Client: Which surface does the minibinder cover? My target is an archaeal HTH arsR-type domain-containing protein.

Target sequence: MAERFVDLLGKEYRGQVLEFLRDSPDQMFTINEVAESVDGSYPAVRDFIRELEDLDLVKIRKKGSSYLVEFNQDSRYFDTVDSIFQVEVNPLFTAADEFVHDLMESDELEEKTLSVVLFGSVARGTADANSDIDVFFLVEDGVDTDYFKNLVIQKARNREYEIVPVVEPVNEFLENYRERKRFEENLMRDSELLYGDSLDEKVD

Starting binder: SPKLDMLLFLLRIAKENMLSQRDKMTEEEYEEMKKALDDFIAEAEKEVAASEGASPEEEQHLHQRIIDRFAALRRRLIRKFLK

Modelled complex:
């Protein structure tokens, strides 16, 4: 499943206006024609089109008594909008996020977990399709971390991707961070929060 | 960077799409969703501002990270408020 950025704009009228104009960049429309093609009121669509003109994304031309709107193919943003629309959300990031959400529906694991962060190449935006999904779990002191890790591994079985869990109790994490250990310093710099409190909140 | 600036603009549209479902939420839920989205965009704006002078590769990595994080935030907000 390849989720694209354009899918995140949804069906709200502003996204519909952009898509309508981008799909027919060589055509001119009255503001009313644009408004009739989307699920928005005429005043709202008019105001948004003026905003797009201010951003140099559309041109408004007077022809007789009418104002015509077209997508601005000369805009420095023309190729940029299309490029962004087609960018895919990294499926490994999505997989990590969904896995952690599903995992935290277990009361046993959730009750013991303070924070979950994504780290490694997926978190940095540098992963390829063969990259591991590295996930760090900050857990309460006293948790059997080997048992916790084994439960995570069991939940990750038979997935199309490799989940690599690392589990530390909060006191161990704080001690390692105070000692300037590389792993914990890298987590503070390069990780992405998936669940719970941020790691910054724990070290203050 | 025109690419990162346009991304920030499009994220505001994506935010408005999420918030357009006002009738499916209590006032408190709506304000919580709005705050989460506003906080995300504010942080992305800081990251984009801090990226001035970055290489094209660094800009592409930031672009991808912002998109991935926004998609994840959106999924979590949908699950929490719009099920």
């Amino acid at each position: 499943m390849a989720e694209r950025f354009v899918d995140l704009l949804g069906k709200e009228y502003r996204g519909q206006v952009l898509e309508f104009l981008r799909d027919s960049p060589d055509q001119m429309f009255t503001i009313n024609e644009v408004a009739e093609s989307v699920d928005g009121s005429y005043p709202a669509v008019r105001d948004f089109i003026r905003e797009l003109e201010d951003l140099d994304l559309v041109k408004i031309r007077k022809k007789g008594s009418s104002y015509l709107v077209e997508f601005n193919q000369d805009s420095r943003y023309f190729d940029t909008v299309d490029s962004i629309f087609q960018v895919e959300v990294n499926p490994l990031f999505t997989a990590a996020d969904e896995f952690v959400h599903d995992l935290m529906e277990s009361d046993e694991l959730e009750e013991k977990t303070l924070s979950v962060v994504l780290f490694g190449s997926v978190a940095r935006g540098t992963a390829d399709a063969n990259s591991d999904i590295d996930v760090f779990f900050l857990v309460e002191d006293g948790v059997d971390t080997d048992y916790f890790k084994n439960l995570v591994i069991q939940k990750a079985r038979n997935r199309e991707y490799e989940i690599v869990p690392v589990v530390e109790p909060v006191n161990e994490f704080l001690e390692n961070y105070r000692e300037r250990k590389r792993f914990e310093e890298n987590l503070m710099r390069d990780s992405e929060l998936l669940y719970g409190d941020s790691l910054d909140e724990k070290v203050d | 960077s025109p690419k990162l600036d346009m991304l920030l603009f499009l994220l505001r549209i994506a935010k408005e799409n999420m918030l357009s479902q006002r009738d499916k939420m209590t006032e408190e839920e709506y304000e919580e969703m709005k705050k989460a989205l506003d906080d995300f965009i504010a942080e992305a704006e800081k990251e984009v501002a801090a990226s001035e002078g970055a290489s094209p590769e660094e800009e592409q990595h930031l672009h991808q990270r912002i998109i991935d994080r926004f998609a994840a935030l959106r999924r979590r907000l949908i699950r929490k408020f719009l099920k």

Consultant: Binder helix 1 lies across a hydrophobic patch that includes the target's Phe5, Leu9, Phe48, Ile84 and Phe85. Helix 3 runs past target Leu8 and Val87 toward the acidic Asp97 and Glu192. Every structure and outcome here comes from computer prediction, with no laboratory measurement. Each mutant is compared with the template, the best design so far.

Client: What does Met6Tyr/Asn17Lys do?

Consultant: It is predicted to destabilize the complex. In helix 1, Tyr6 keeps Met6's contacts with target Thr80, Val81 and Ile84 but loses Leu57 and Tyr77. Lys17 gives up Asn17's hydrogen bonds to the backbone of target Lys11 and Glu12. Either loss could be responsible.

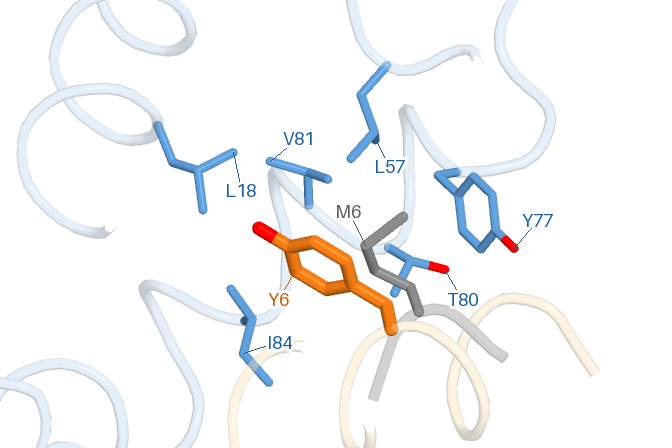
Met6Tyr near target Leu57, Tyr77 and Ile84, with the old side chain gray, the new one orange and target residues blue. The close-ups each come from a single predicted structure, whose polar contacts are dashed; the text goes by what most predictions agree on, which may be fewer bonds.

Client: And Asp68His, in helix 3?

Consultant: Computed binding goes down. Asp68 hydrogen-bonds to the backbone of target Asn90, whereas histidine only rests against Val89 and Phe93. Binder Gln64 also loses its bond to the target's Glu88 backbone, so the small carboxylate probably helps position this stretch.

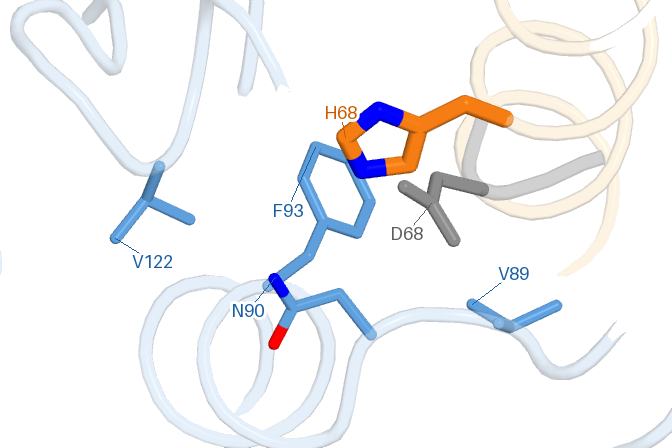
Asp68His beside target Val89, Asn90 and Phe93.

Client: How about Arg74Tyr/Arg76Glu?

Consultant: The pair underperforms in silico. Tyr74 still touches target Leu8, but Glu76 forfeits the salt bridge to target Asp97. A negative charge plausibly suits that acidic area poorly, though the tyrosine may share the blame.

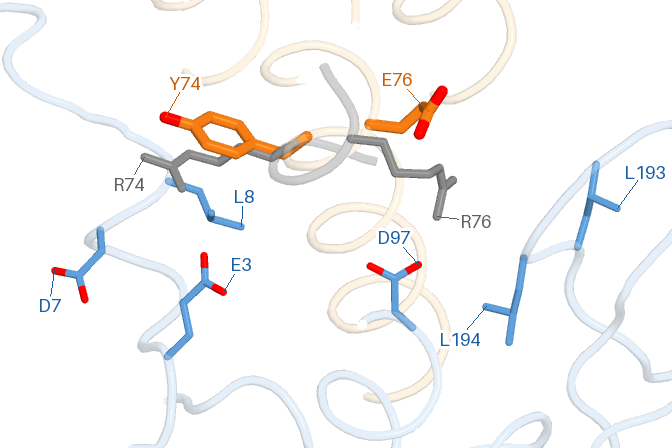
Arg74Tyr/Arg76Glu with target Leu8 and Asp97.

Client: What happens with Arg12Asn?

Consultant: It is predicted to be neutral. The helix 1 salt bridge to target Glu51 disappears with nothing in its place, suggesting that this ion pair contributes little. The template is unchanged.

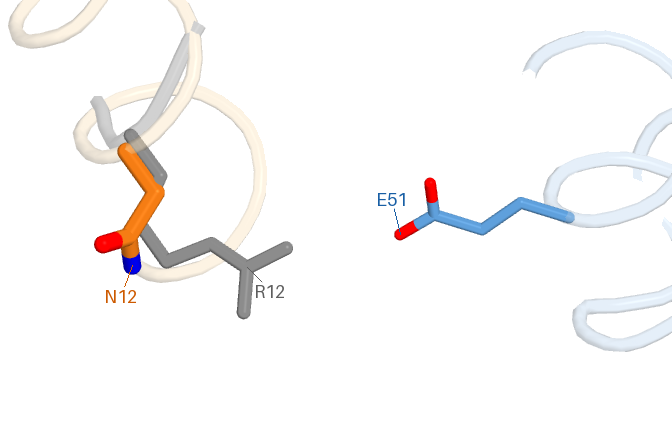
Arg12Asn near target Glu51.

Client: Leu10Thr/Glu16Gly?

Consultant: Predicted affinity decreases sharply. Leu10 nestles among target Phe5, Ile84 and Phe85; the smaller, polar threonine loses Phe5 and meets Val81 as the binder shifts. Gly16 drops the contact with target Arg14, and glycine may also weaken the helix.

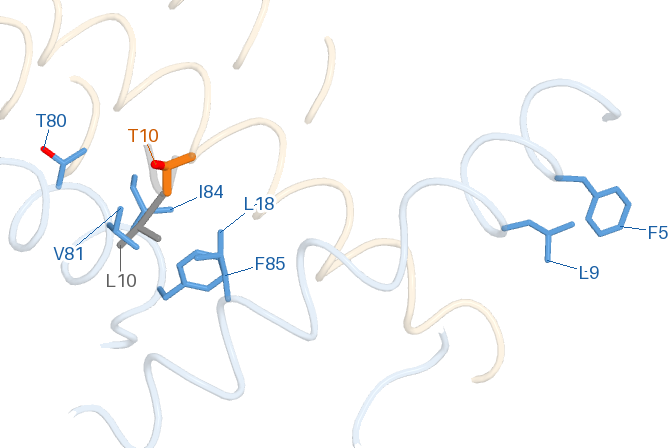
Leu10Thr among target Phe5, Val81, Ile84 and Phe85.

Client: What about Leu11Glu/Glu16Arg?

Consultant: Computed binding stays about level, so neither is kept. Glu11 touches target Phe5, as leucine does. Arg16 sits near the like charge of target Arg14 but forms a salt bridge with Glu51, and those effects may cancel.

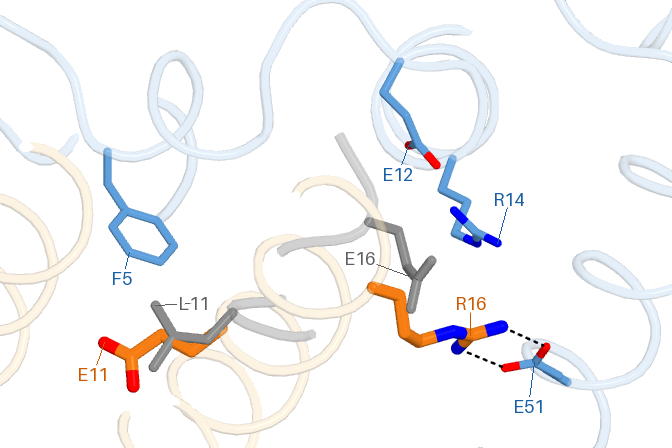
Leu11Glu/Glu16Arg with target Phe5, Arg14 and Glu51.

Client: And Asn17Ser/Gly53Asp?

Consultant: This mutant outperforms in silico and becomes the template. Ser17 trades asparagine's bonds to the target's Lys11 and Glu12 backbone for one to the Leu9 backbone, which a short hydroxyl side chain may reach comfortably. Binder Arg74 gains a bond to the backbone of target Leu8. Position 53, in a loop, has no lasting target contact either way, but its contribution cannot be separated from serine's.

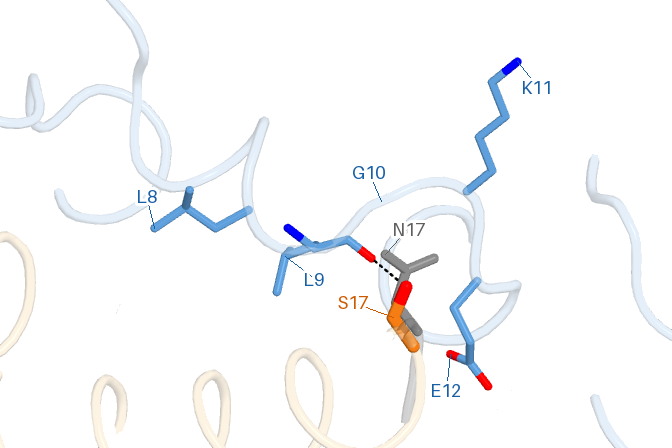
Asn17Ser beside target Leu9, Lys11 and Glu12.

Client: What do two tyrosines do, Pro2Tyr/Ile67Tyr?

Consultant: They are predicted to be strongly deleterious. Tyr2 adds target Arg76 to proline's contact with Tyr77. In helix 3, Ile67 touches target Phe5 and Val87, while Tyr67 reaches further and makes several backbone hydrogen bonds. Those gains don't explain the result. Crowding is possible, since binder Leu10 loses target Phe85.

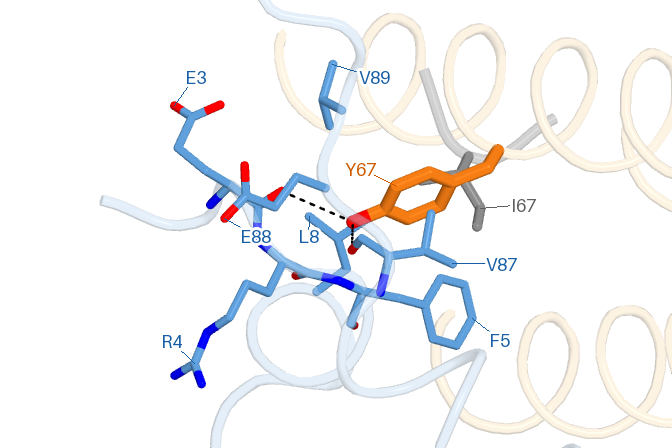
Ile67Tyr among target Glu3, Arg4, Phe5 and Val87.

Client: Lys3Arg/Ala14Phe?

Consultant: Computed binding goes down, and the binder sits differently. Ala14 only grazes target Leu8 and Leu9, whereas phenylalanine meets Phe5, Leu9, Ile84 and Phe85. Position 3 leaves target Thr80 and Ile84 for Tyr77. The ring may be too bulky for the original arrangement, though it is not tested alone.

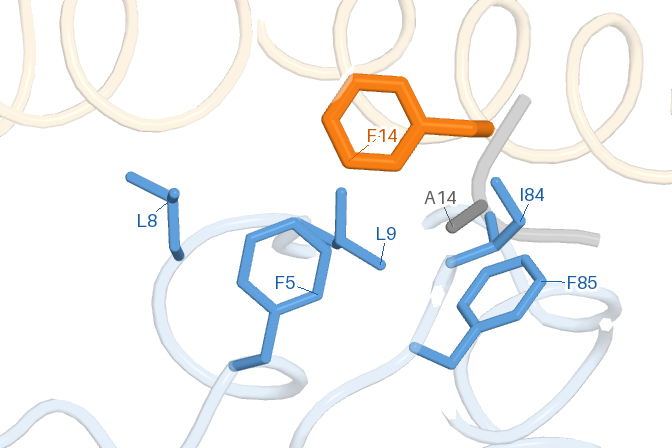
Ala14Phe among target Phe5, Leu9, Ile84 and Phe85.

Client: Does Met18Leu matter?

Consultant: It is predicted to be neutral and is not retained. Neither side chain at this helix 1 position holds a contact with the target.

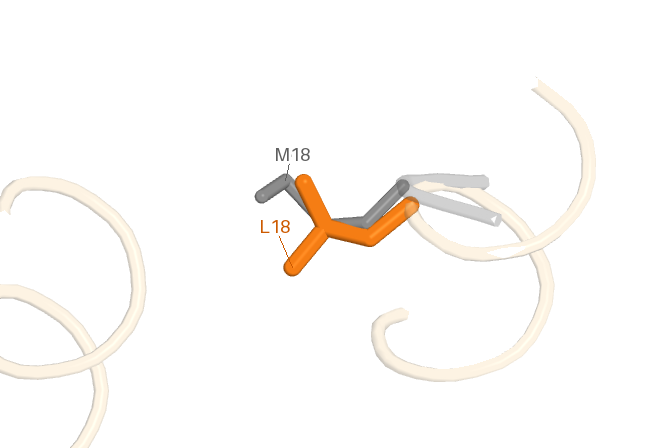
Met18Leu, with no target residue close enough to draw.

Client: How does Lys3Met/Glu16Met fare?

Consultant: Predicted affinity increases, and both join the template. The contacts offer little explanation: Met3 only brushes target Thr80, Ser83 and Ile84, with less contact than lysine makes, and position 16 stays loosely beside target Glu12 and Arg14. Removing charges from the rim might lower the cost of shedding water.

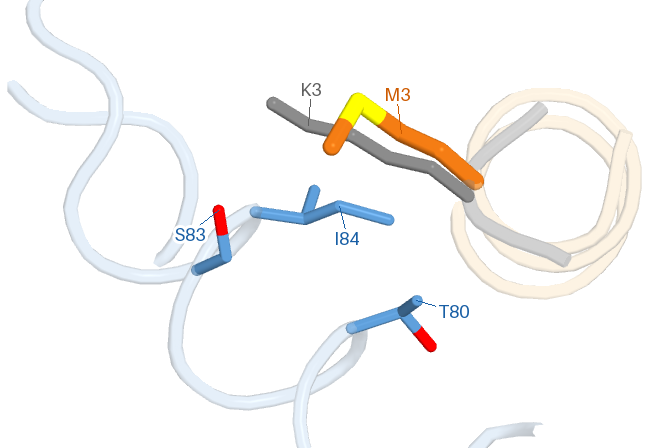
Lys3Met beside target Thr80, Ser83 and Ile84.

Client: And Phe9Tyr/Arg75Phe?

Consultant: The pair performs much like the template in silico and is left out. Tyr9 keeps target Leu52 and Leu55, loses Phe48 and hydrogen-bonds to Glu51. Phe75 gives up salt bridges to target Glu3 and Asp97 and lies against Thr94 and Glu98. Gains may be offsetting losses.

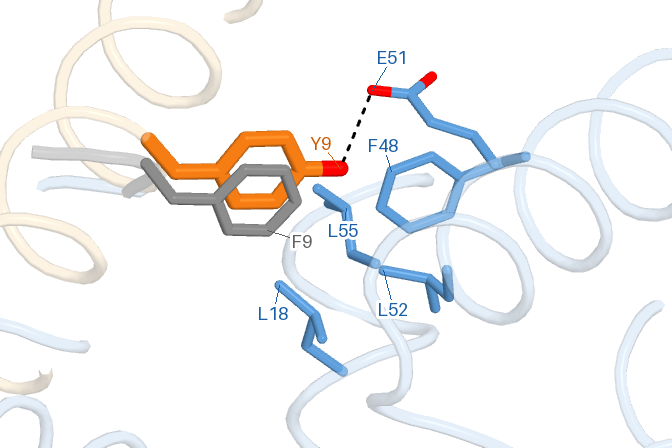
Phe9Tyr among target Phe48, Glu51, Leu52 and Leu55.

Client: What about Ala72Leu?

Consultant: Computed binding holds roughly steady, so alanine stays. Leucine extends this helix 3 contact from target Phe93 to Asp97 and Leu194, while binder Arg69 loses Phe93. There seems to be room here, but little reward for filling it.

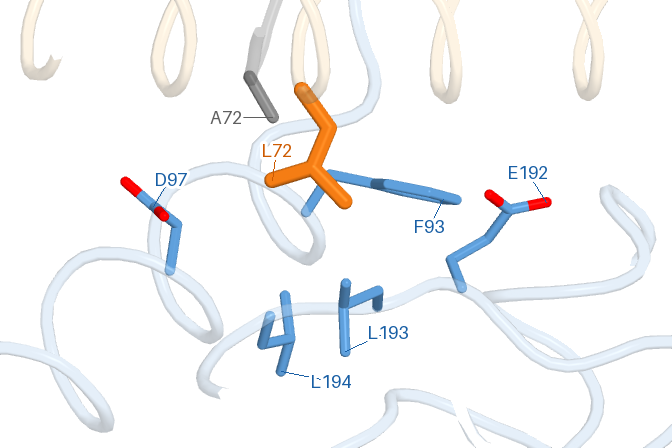
Ala72Leu near target Phe93, Asp97 and Leu194.

Client: Arg74Val?

Consultant: It is predicted to destabilize the complex severely. Arginine lies along target Leu8 and hydrogen-bonds to its backbone; valine can make no such side-chain bond and hardly reaches it. Binder Leu7, Leu10 and Ala71 also lose hydrophobic contacts, suggesting that Arg74 helps seat both helices.

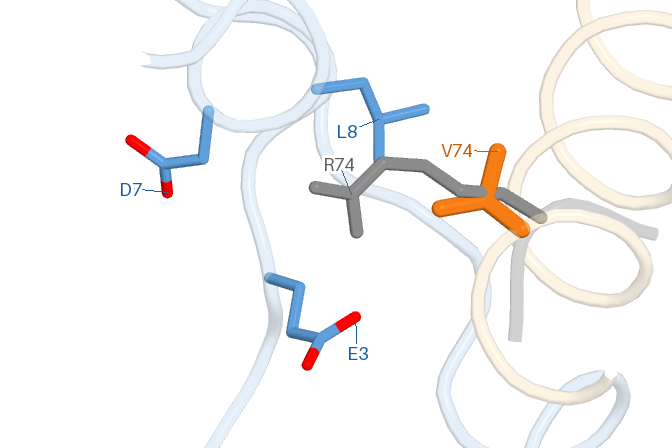
Arg74Val near target Glu3, Asp7 and Leu8.

Client: What does Leu10Thr/Ser17Lys give?

Consultant: It underperforms in silico by a wide margin. Thr10 retains target Ile84 but loses Phe5 and Phe85, and Lys17 lacks serine's bond to the target's Leu9 backbone. A hydrophobic contact site and a polar one weaken together, and both may matter.

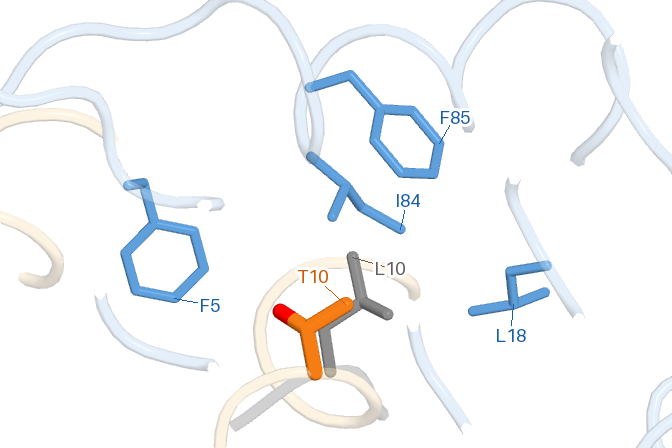
Leu10Thr with target Phe5, Ile84 and Phe85.

Client: And Leu10Ala/Ile67Leu?

Consultant: Predicted affinity decreases steeply. Ala10 reaches only target Ile84, and Leu67 moves from Phe5 and Val87 to Ile84 as well. Both positions thus abandon Phe5, probably leaving the hydrophobic patch poorly filled.

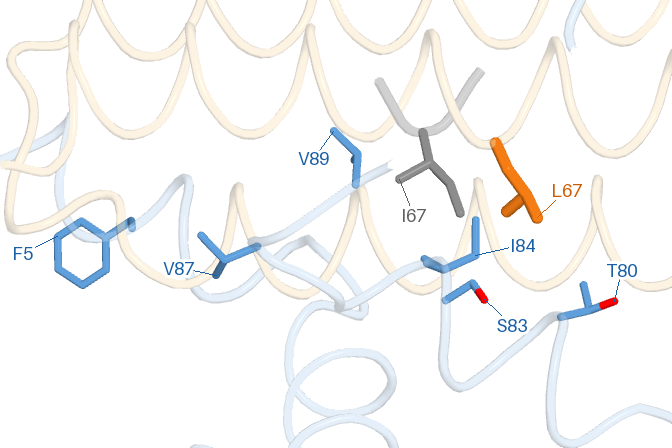
Ile67Leu among target Phe5, Ile84 and Val87.

Client: How about Leu7Val/Leu10Ala?

Consultant: Computed binding goes down a long way. Leu7 spans target Phe5 and Ile84, but valine only skims Ile84, and Ala10 keeps just Phe5. The shorter side chains appear unable to bridge the patch.

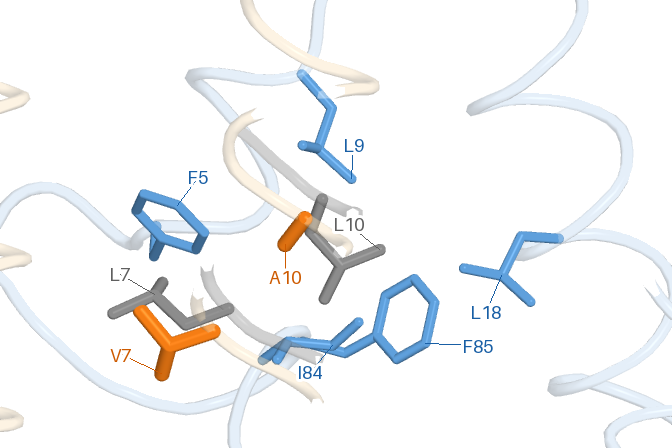
Leu7Val/Leu10Ala with target Phe5, Ile84 and Phe85.

Client: And His63Leu?

Consultant: It is predicted to be beneficial and is carried forward. In helix 3, histidine makes only glancing contact with target Ile84 and Val87, whereas leucine settles against both. Binder Met3 also closes onto target Thr80 and Ser83. A nonpolar side chain likely suits these aliphatic neighbors better than a polar ring.

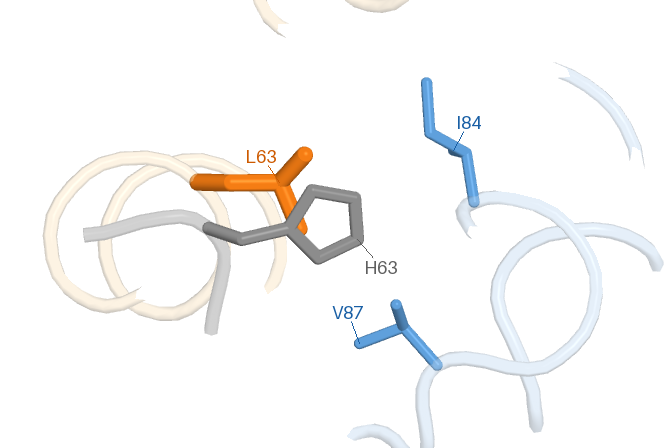
His63Leu beside target Ile84 and Val87.

Client: Which design is best overall?

Consultant: The one carrying Lys3Met/Glu16Met/Asn17Ser/Gly53Asp/His63Leu. It far outperforms the start in silico, with a confidently predicted interface.

Final sequence: SPMLDMLLFLLRIAKMSMLSQRDKMTEEEYEEMKKALDDFIAEAEKEVAASEDASPEEEQHLLQRIIDRFAALRRRLIRKFLK

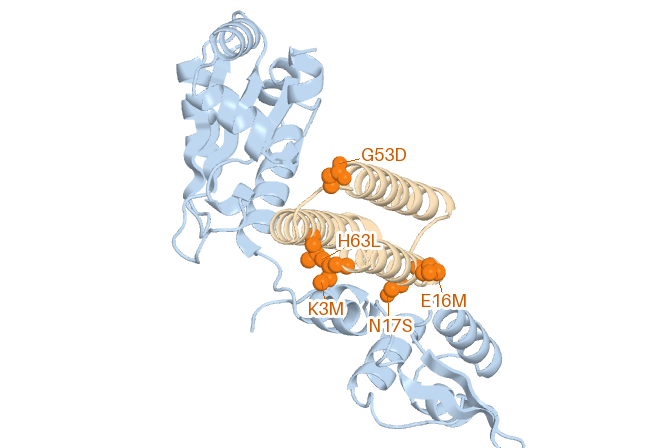
The final complex, with the target pale blue, the binder pale orange and side chains that differ from the start as orange spheres.

Client: So what does this target want from a binder?

Consultant: The predictions favor well-fitted hydrophobic side chains over the target's Phe5, Ile84, Phe85 and Val87, supplied by binder Leu7, Leu10, Leu63 and Ile67, with Met6 alongside. Every mutant that shrinks Leu10 fares far worse, although each carries a second change. Extra bulk is no sure gain: mutants with aromatic rings at 6, 14 or 67 also underperform, again in pairs.

Around that core, they favor polar groups that reach the target's backbone: Asp68 to Asn90 and Arg74 to Leu8, both supported by single changes, and probably Ser17 to Leu9. Methionines at 3 and 16 are favored as a pair, while positions 12, 18 and 72 tolerate the changes tried.

The predictions argue against shortening the core leucines or removing those backbone bonds, and more tentatively against lysine at 17 or an acid at 76, facing target Asp97.